Student: Which sequences are we starting from?

Tutor: The target, a PHLOEM PROTEIN 2-LIKE A9-like protein from Gossypium, or possibly one domain of it, is: MAKPIGSSTSSKNEKECAELVQVSWLEVTGVTPKLHASTYQITFQLSLEKGASGWTGAPVFLMAKVGKKGKYKWKKLEVEKLTRDPTDFPSVRDPFGVEIGNDQPDKRLYFGLYEVWSGRWKQGLKVYKATVKQIKK

The starting binder, a nanobody, is: QVQLVESGGGLVQAGGSLRLSCAASGIIVNINVMGWYRQAPGKERELVAGIFGGSDLTYYADSVKGRFTISRDNAKNTVYLQMNSLKPEDTAVYYCAAIRLGPNRGKYWGQGTQVTVSS

This is the structural model for those sequences.
């Protein structure tokens, strides 16, 4: 069951949440409430702890769709650029945006962070929160 | 269940081309991703190319970028890998994979097709 992530237009909806991940199948997902037609940016706040392993060469994707039957858009995340400090990814200089049109019947965003390809054991990724931010009215 | 049947492998000289096909059948609802992996003797299976959902968003490993092209025919539930400018290091068993995301997640494999590139 996808858990709701706040559709807050304020990026101030922060909770202290750290999640140490040791997995071969990474799939961290969320679904927003119904949103207004607009353009939205999606970020995950992440860090790599000292001693993290398995992420080099693993294709990690941020993926999202509008509505349950929508088509996914995606962006590959460069995990090696993460530091120990919690950081929003992707950066504001290279954002990941999804547009919800007026005519779409299901105005919920289904999104997630995925590494479901390599089958390698991976460890040391911390996932703090996801943020969905409206960028146009 | 999902069944994947690969075809198109064989022996080819370096510089040549092959086209692999992978036909999917069975319960293919919510198969969001399909792709090609390869495994050379003594090496781990590696992702070569992937194609996402009902879009033409694709991914390629650096070692094949510019030489290989993945495509999908949704009417036939078939994915293709066009392999051009083949090198001996491309020699491997090539596996088709299908990936279902979400609550009924799973990864499904074909039996593999051998590609041998002679120098």

Numbering is sequential along each chain, with no antibody scheme. All the structures and binding outcomes here come from computation rather than measurement.

Student: What does the site look like?

Tutor: It is rich in aromatic residues. The target's strands supply F61, M63, W74 and Y114, along with charged E27 and K76, while its loops supply W25, Y72, V116 and W117. The binder's CDR2 lies against the region around F61 and W74, and CDR3 against W25, E27 and V116. CDR1, the framework and both those loops meet the target's W117.

Student: If you tried L to F at position 57 and R to V at position 100 in the binder, what would you anticipate?

Tutor: Essentially no change in predicted binding, so the start remains our working design. In CDR2, F57 keeps leucine's contact with the target's W74 but loses K73. In CDR3, R100 only grazes the target's W25, and valine finds no lasting partner.

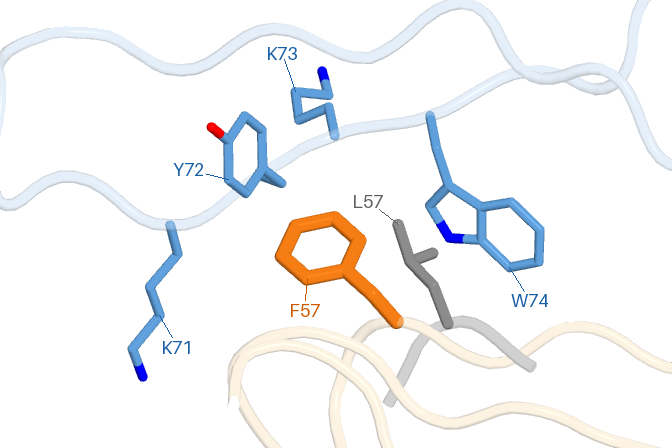
L to F at position 57 near the target's K73 and W74, with the old side chain gray, the new one orange and target residues blue. Here and below, any dashes link polar atoms that lie close in one sampled model; the text follows the consensus of the predictions, so the two can differ.

Student: What does L to Y at position 101 do?

Tutor: It weakens predicted binding, so we keep leucine. This CDR3 side chain rests against the target's M63, Y114 and V116. The tyrosine variant cannot be placed reliably, so a poor fit for the larger ring is only a guess.

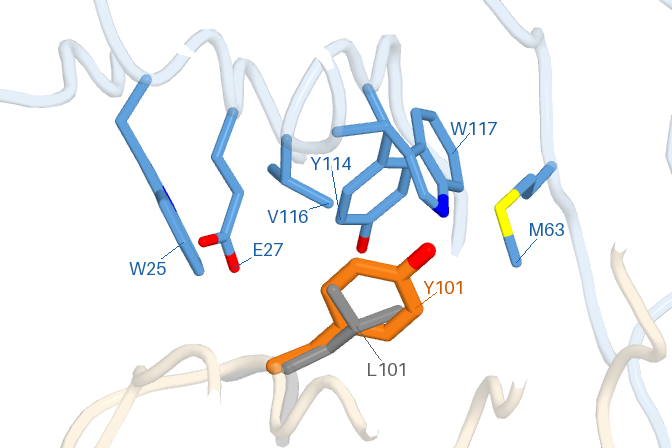
L to Y at position 101, with the target's M63, Y114 and V116.

Student: Is the variant with G to E at position 106 predicted to bind better?

Tutor: Yes, far better, and it becomes the working design. Either residue at this CDR3 position merely brushes the target's W25, so local contacts don't explain the gain. Elsewhere, the binder's F52 trades the target's F61 and W74 for Y72 and Y114, and the binder's G54 gains a backbone hydrogen bond with Y72. Replacing flexible glycine may steady CDR3 and shift how the binder sits.

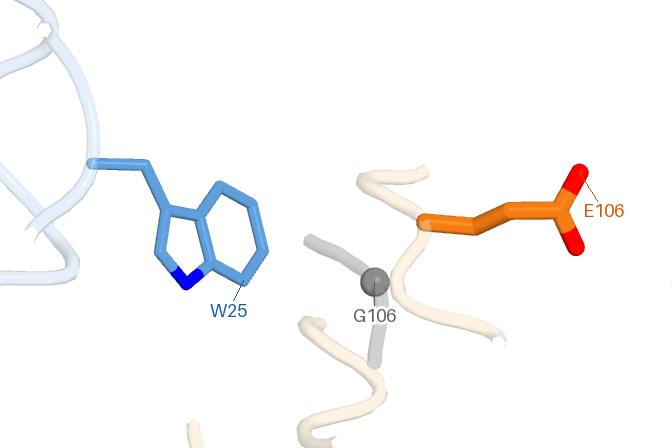
G to E at position 106, with the target's W25.

Student: Would you keep or drop F to M at position 52?

Tutor: Drop it; predicted binding suffers greatly. In CDR2, F52 lies against the target's M63, Y72, Y114 and W117. Methionine holds M63 and W117 but loses both tyrosines, suggesting that a broad ring bridges this patch better than a flexible chain.

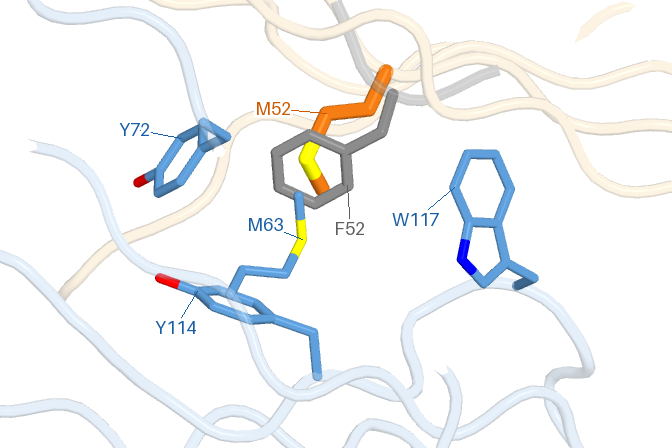
F to M at position 52, with the target's M63, Y72, Y114 and W117.

Student: What would you expect from G to I at position 53 with R to P at position 100?

Tutor: Probably weaker binding, so neither stays. In CDR2, G53 skims the target's Y72, while isoleucine makes no consistent contact. Position 100 stays at the fringe of the target's W25. Either mutation could strain its loop, but the contacts don't identify a cause.

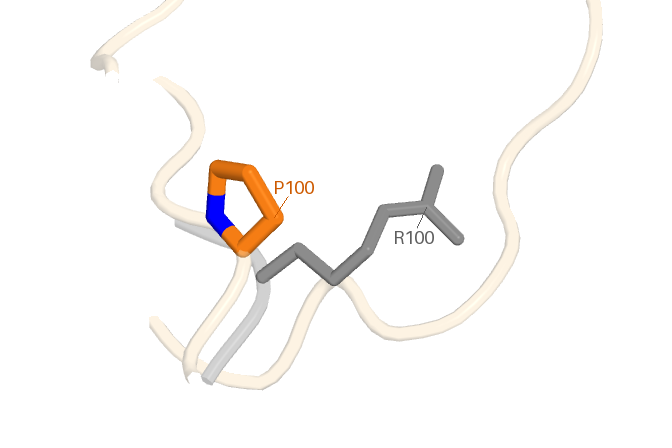
R to P at position 100, with no target residue close enough to draw.

Student: Suppose we try F to W at position 52. What do you anticipate?

Tutor: A predicted improvement, and we carry it forward. Tryptophan meets the same target residues, M63, Y72, Y114 and W117, and the binder's I99 picks up the target's V116. The larger ring plausibly covers this hydrophobic patch more fully.

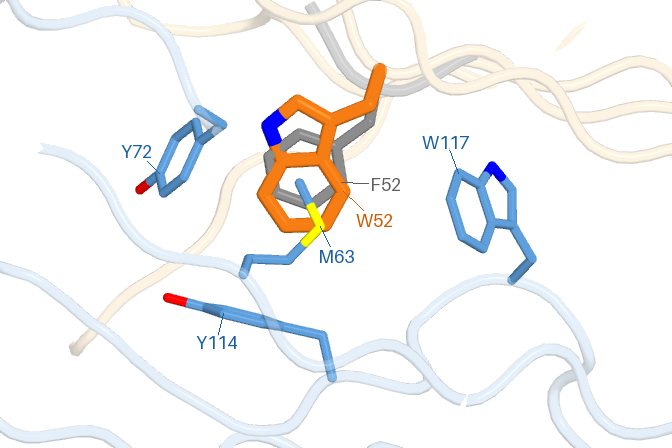
F to W at position 52, with the target's M63, Y72, Y114 and W117.

Student: How does I to W at position 99 affect binding?

Tutor: It is predicted to weaken it, so isoleucine stays. Both residues at this CDR3 position contact the target's W25, V116 and W117, but the binder's K107 loses its hydrogen bond to the W117 backbone. The extra bulk may nudge that neighbor away.

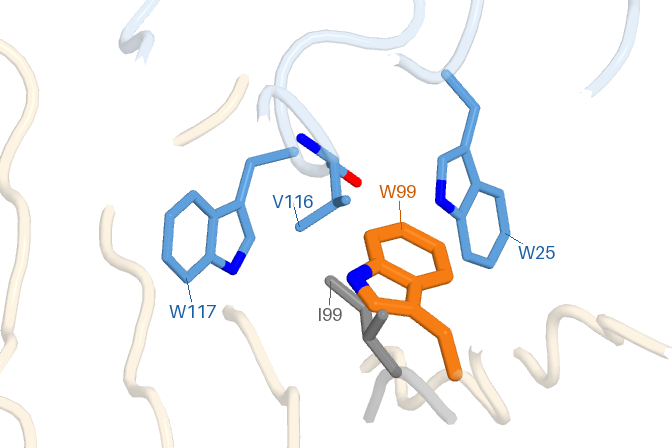
I to W at position 99, with the target's W25, V116 and W117.

Student: Is G to R at position 35 predicted to give a better binder?

Tutor: No, a far worse one, and we discard it. In CDR1, G35 is only just in touch with the target's W117. Arginine reaches the target's W25, W117 and V116 backbone, but the binder's M34 and Y37 lose their hydrogen bonds to W117. Glycine probably leaves the room W117 needs to settle in.

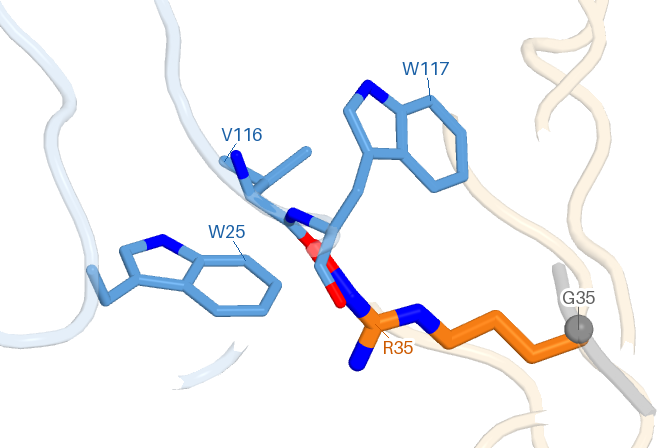
G to R at position 35, with the old binder laid onto the new pose near the target's W25, V116 and W117.

Student: Would you keep G to N at position 54 together with E to R at position 106?

Tutor: Keep them; predicted binding improves, making this the working design. N54 retains the backbone hydrogen bond with the target's Y72 and adds packing against it, while R106 remains marginal to the target's W25. The binder's W52 loses the target's W117, and its L101 loses Y114. The added packing may help, but neither mutation can be credited alone.

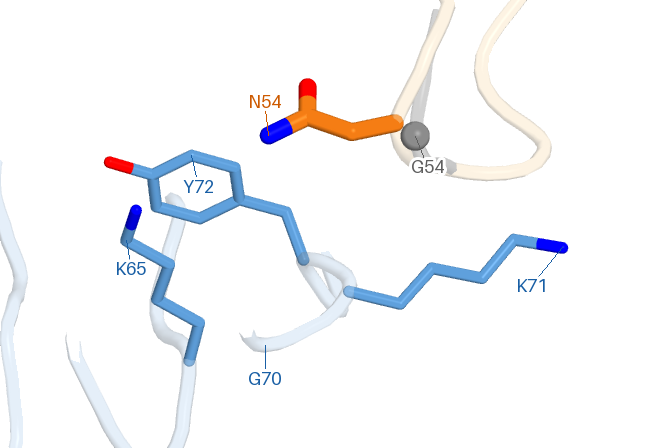
G to N at position 54, with the target's K65, G70, K71 and Y72.

Student: What should L to W at position 57 with R to I at position 105 do?

Tutor: Probably weaken binding greatly, so both are dropped. L57 now nestles among the target's F61, M63, W74 and W117, and R105 in CDR3 lies on the target's W25. The variant has no trustworthy pose. Tryptophan may crowd the leucine's space, but either mutation could be responsible.

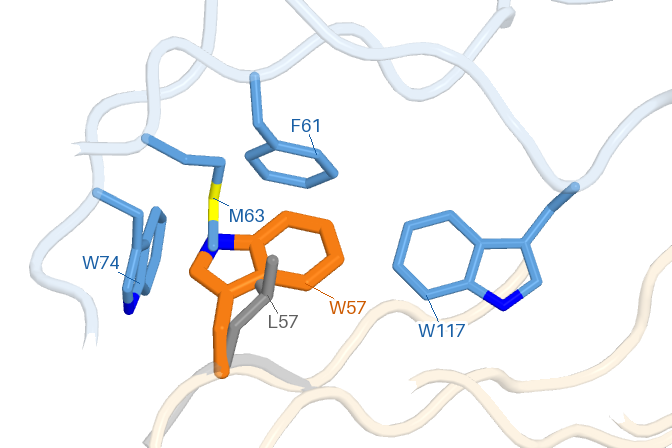
L to W at position 57, with the variant laid onto the earlier pose near the target's F61, M63, W74 and W117.

Student: What would you anticipate from W to I at position 52 and G to Y at position 102?

Tutor: A large predicted decline, so we keep neither. Isoleucine touches the target's M63 and W117 but gives up Y72 and Y114, as methionine does. In CDR3, tyrosine loses the backbone hydrogen bond that G102 makes to the target's E27 and only grazes its K68. Both losses could matter.

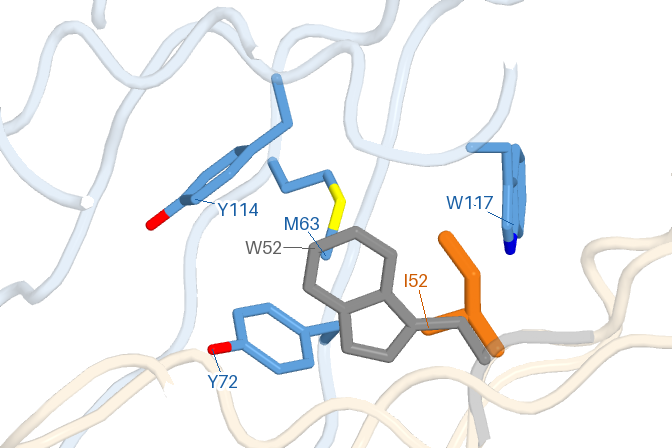
W to I at position 52, with the target's M63, Y72, Y114 and W117.

Student: What do Y to S at position 59 and L to I at position 101 do?

Tutor: They weaken predicted binding and are set aside. The binder's Y59, in CDR2, covers the target's P59, F61 and K76 and hydrogen bonds to its G57 backbone. Little serine keeps only F61. I101 trades the target's E27 and V116 for Y114, so the cost could come from either position.

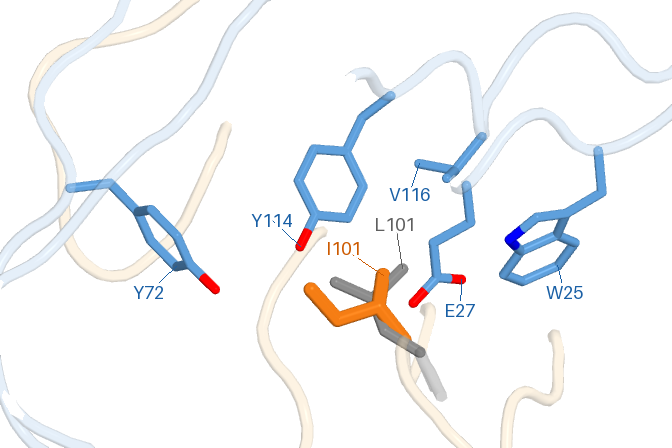
L to I at position 101, with the target's E27, Y114 and V116.

Student: Is L to V at position 57, with L to I at position 101, predicted to be better?

Tutor: No, far worse, so both leucines stay. Valine keeps the target's W74 but loses F61, M63 and W117, probably because it is too short. I101 contacts the target's Y114 and V116 but loses E27. The binder's D56 also loses its hydrogen bond to W74. The two mutations' effects can't be separated.

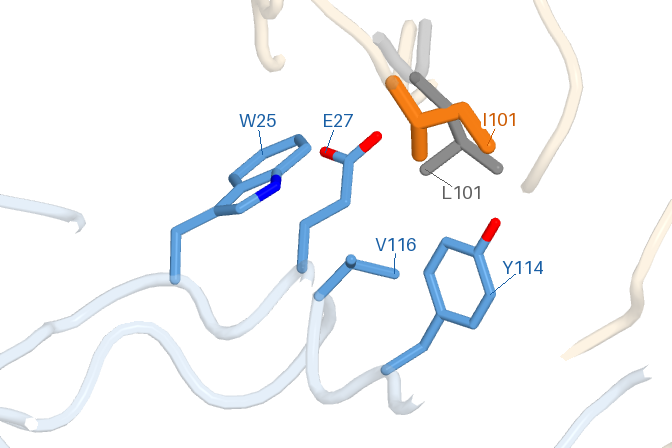
L to I at position 101, with the target's W25, E27, Y114 and V116.

Student: Keep or drop S to L at position 55 with I to M at position 99?

Tutor: Drop them; predicted binding suffers. In CDR2, L55 adds the target's K71 to serine's contact with Y72, yet the binder's N54 loses both its hydrogen bond and its packing with Y72. M99 keeps the target's W25 and W117 but loses V116. Either disturbance might outweigh the added contact.

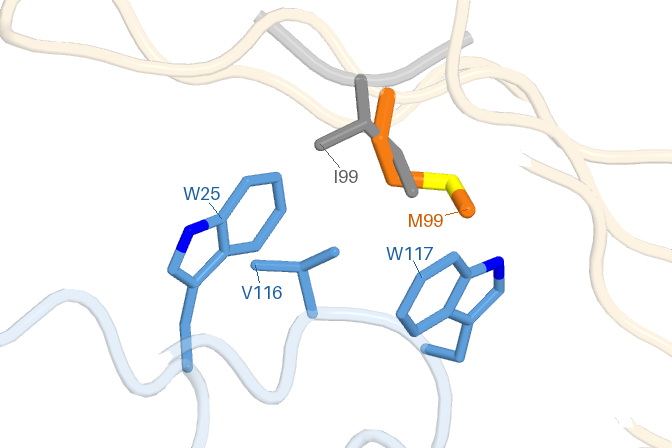
I to M at position 99, with the target's W25, V116 and W117.

Student: What would you expect of Y to M at position 59 with R to I at position 106?

Tutor: Probably nothing notable, so the working design stands. Methionine loses the target's K76 and the hydrogen bond to its G57 but still covers its P59 and F61, which may be enough. I106, like arginine, hardly reaches the target's W25.

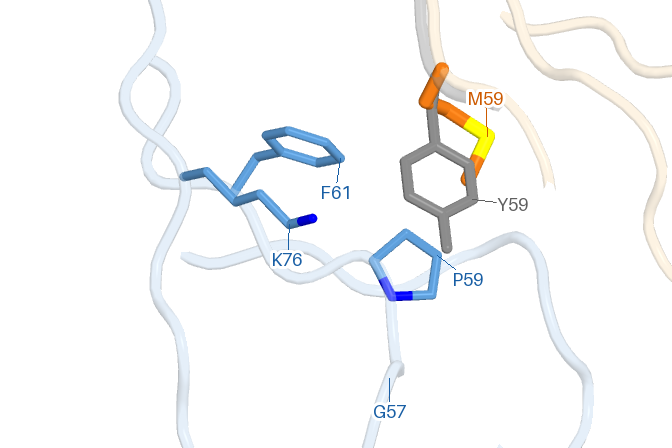
Y to M at position 59, with the target's G57, P59, F61 and K76.

Student: And if you tried G to I at position 50 with W to M at position 52?

Tutor: A steep predicted decline, so neither is kept. In CDR2, isoleucine presses on the target's W117, which glycine only skims. M52 swaps the target's Y114 for W117, and the binder's M34, D56 and Y59 lose hydrogen bonds to the target. Methionine here is already unfavorable alone, so isoleucine's share is unclear.

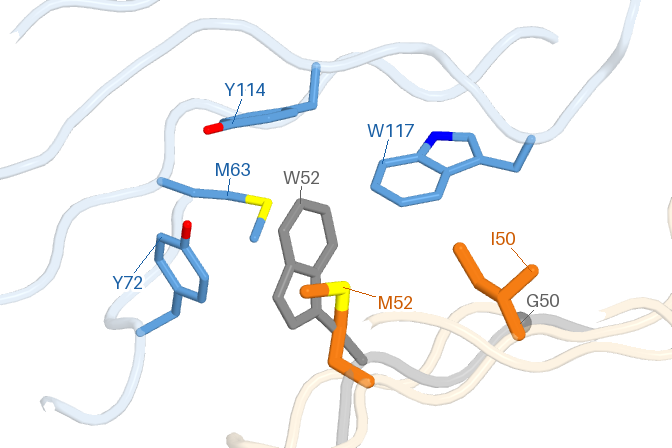
W to M at position 52 and G to I at position 50, with the target's M63, Y72, Y114 and W117.

Student: What does R to V at position 105 do?

Tutor: It weakens predicted binding, so arginine stays. Both residues contact the target's W25, leaving no obvious explanation. Arginine's positive charge may suit that ring and the nearby acidic E27, its salt bridge partner in the starting design.

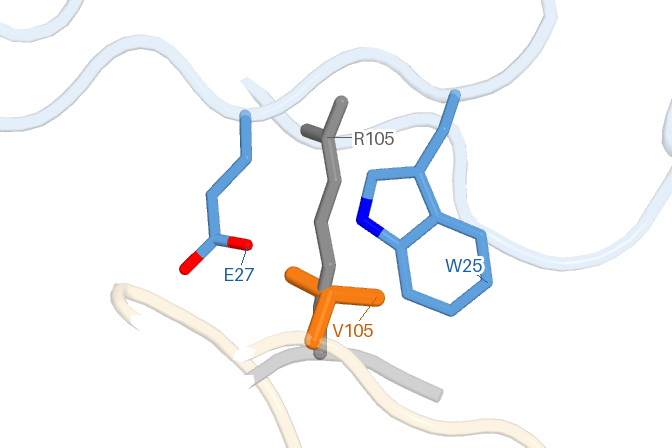
R to V at position 105, with the target's W25 and E27.

Student: Which design comes out best overall?

Tutor: The one carrying F to W at position 52, G to N at position 54 and G to R at position 106, reached by way of glutamate. It has a confidently modelled interface and is predicted to bind far better than the start: QVQLVESGGGLVQAGGSLRLSCAASGIIVNINVMGWYRQAPGKERELVAGIWGNSDLTYYADSVKGRFTISRDNAKNTVYLQMNSLKPEDTAVYYCAAIRLGPNRRKYWGQGTQVTVSS

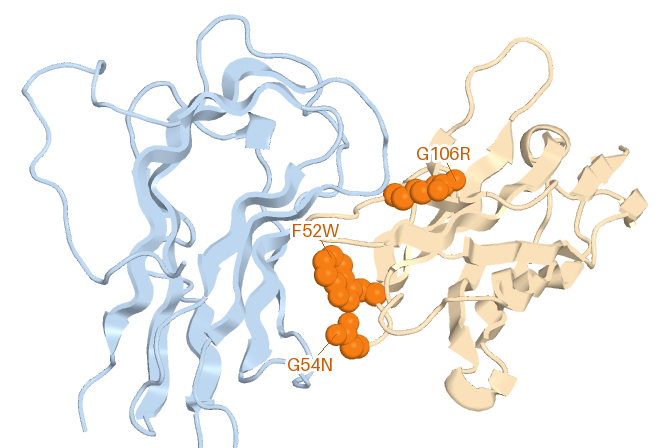
The final complex, with the target pale blue, the binder pale orange and side chains that differ from the start as orange spheres.

Student: So what does this target want from a binder?

Tutor: The predictions favor a large aromatic at binder position 52, preferably tryptophan, against the target's M63, Y72 and Y114. Around it, they favor N54 beside the target's Y72, a hydrophobic residue such as leucine at 57, and tyrosine or perhaps methionine at 59 over the target's F61.

In CDR3, they favor aliphatic I99 and L101 near the target's V116, G102 bonding to its E27, and arginine at 105 on its W25. Position 106 seems to prefer something other than glycine, with no particular charge required.

The target's W117 appears to need room to meet the binder's M34, Y37 and K107, so the predictions favor keeping glycine at 35. They argue against losing the ring at 52, putting tryptophan at 99 or tyrosine at 101, and adding contacts at the expense of existing backbone hydrogen bonds.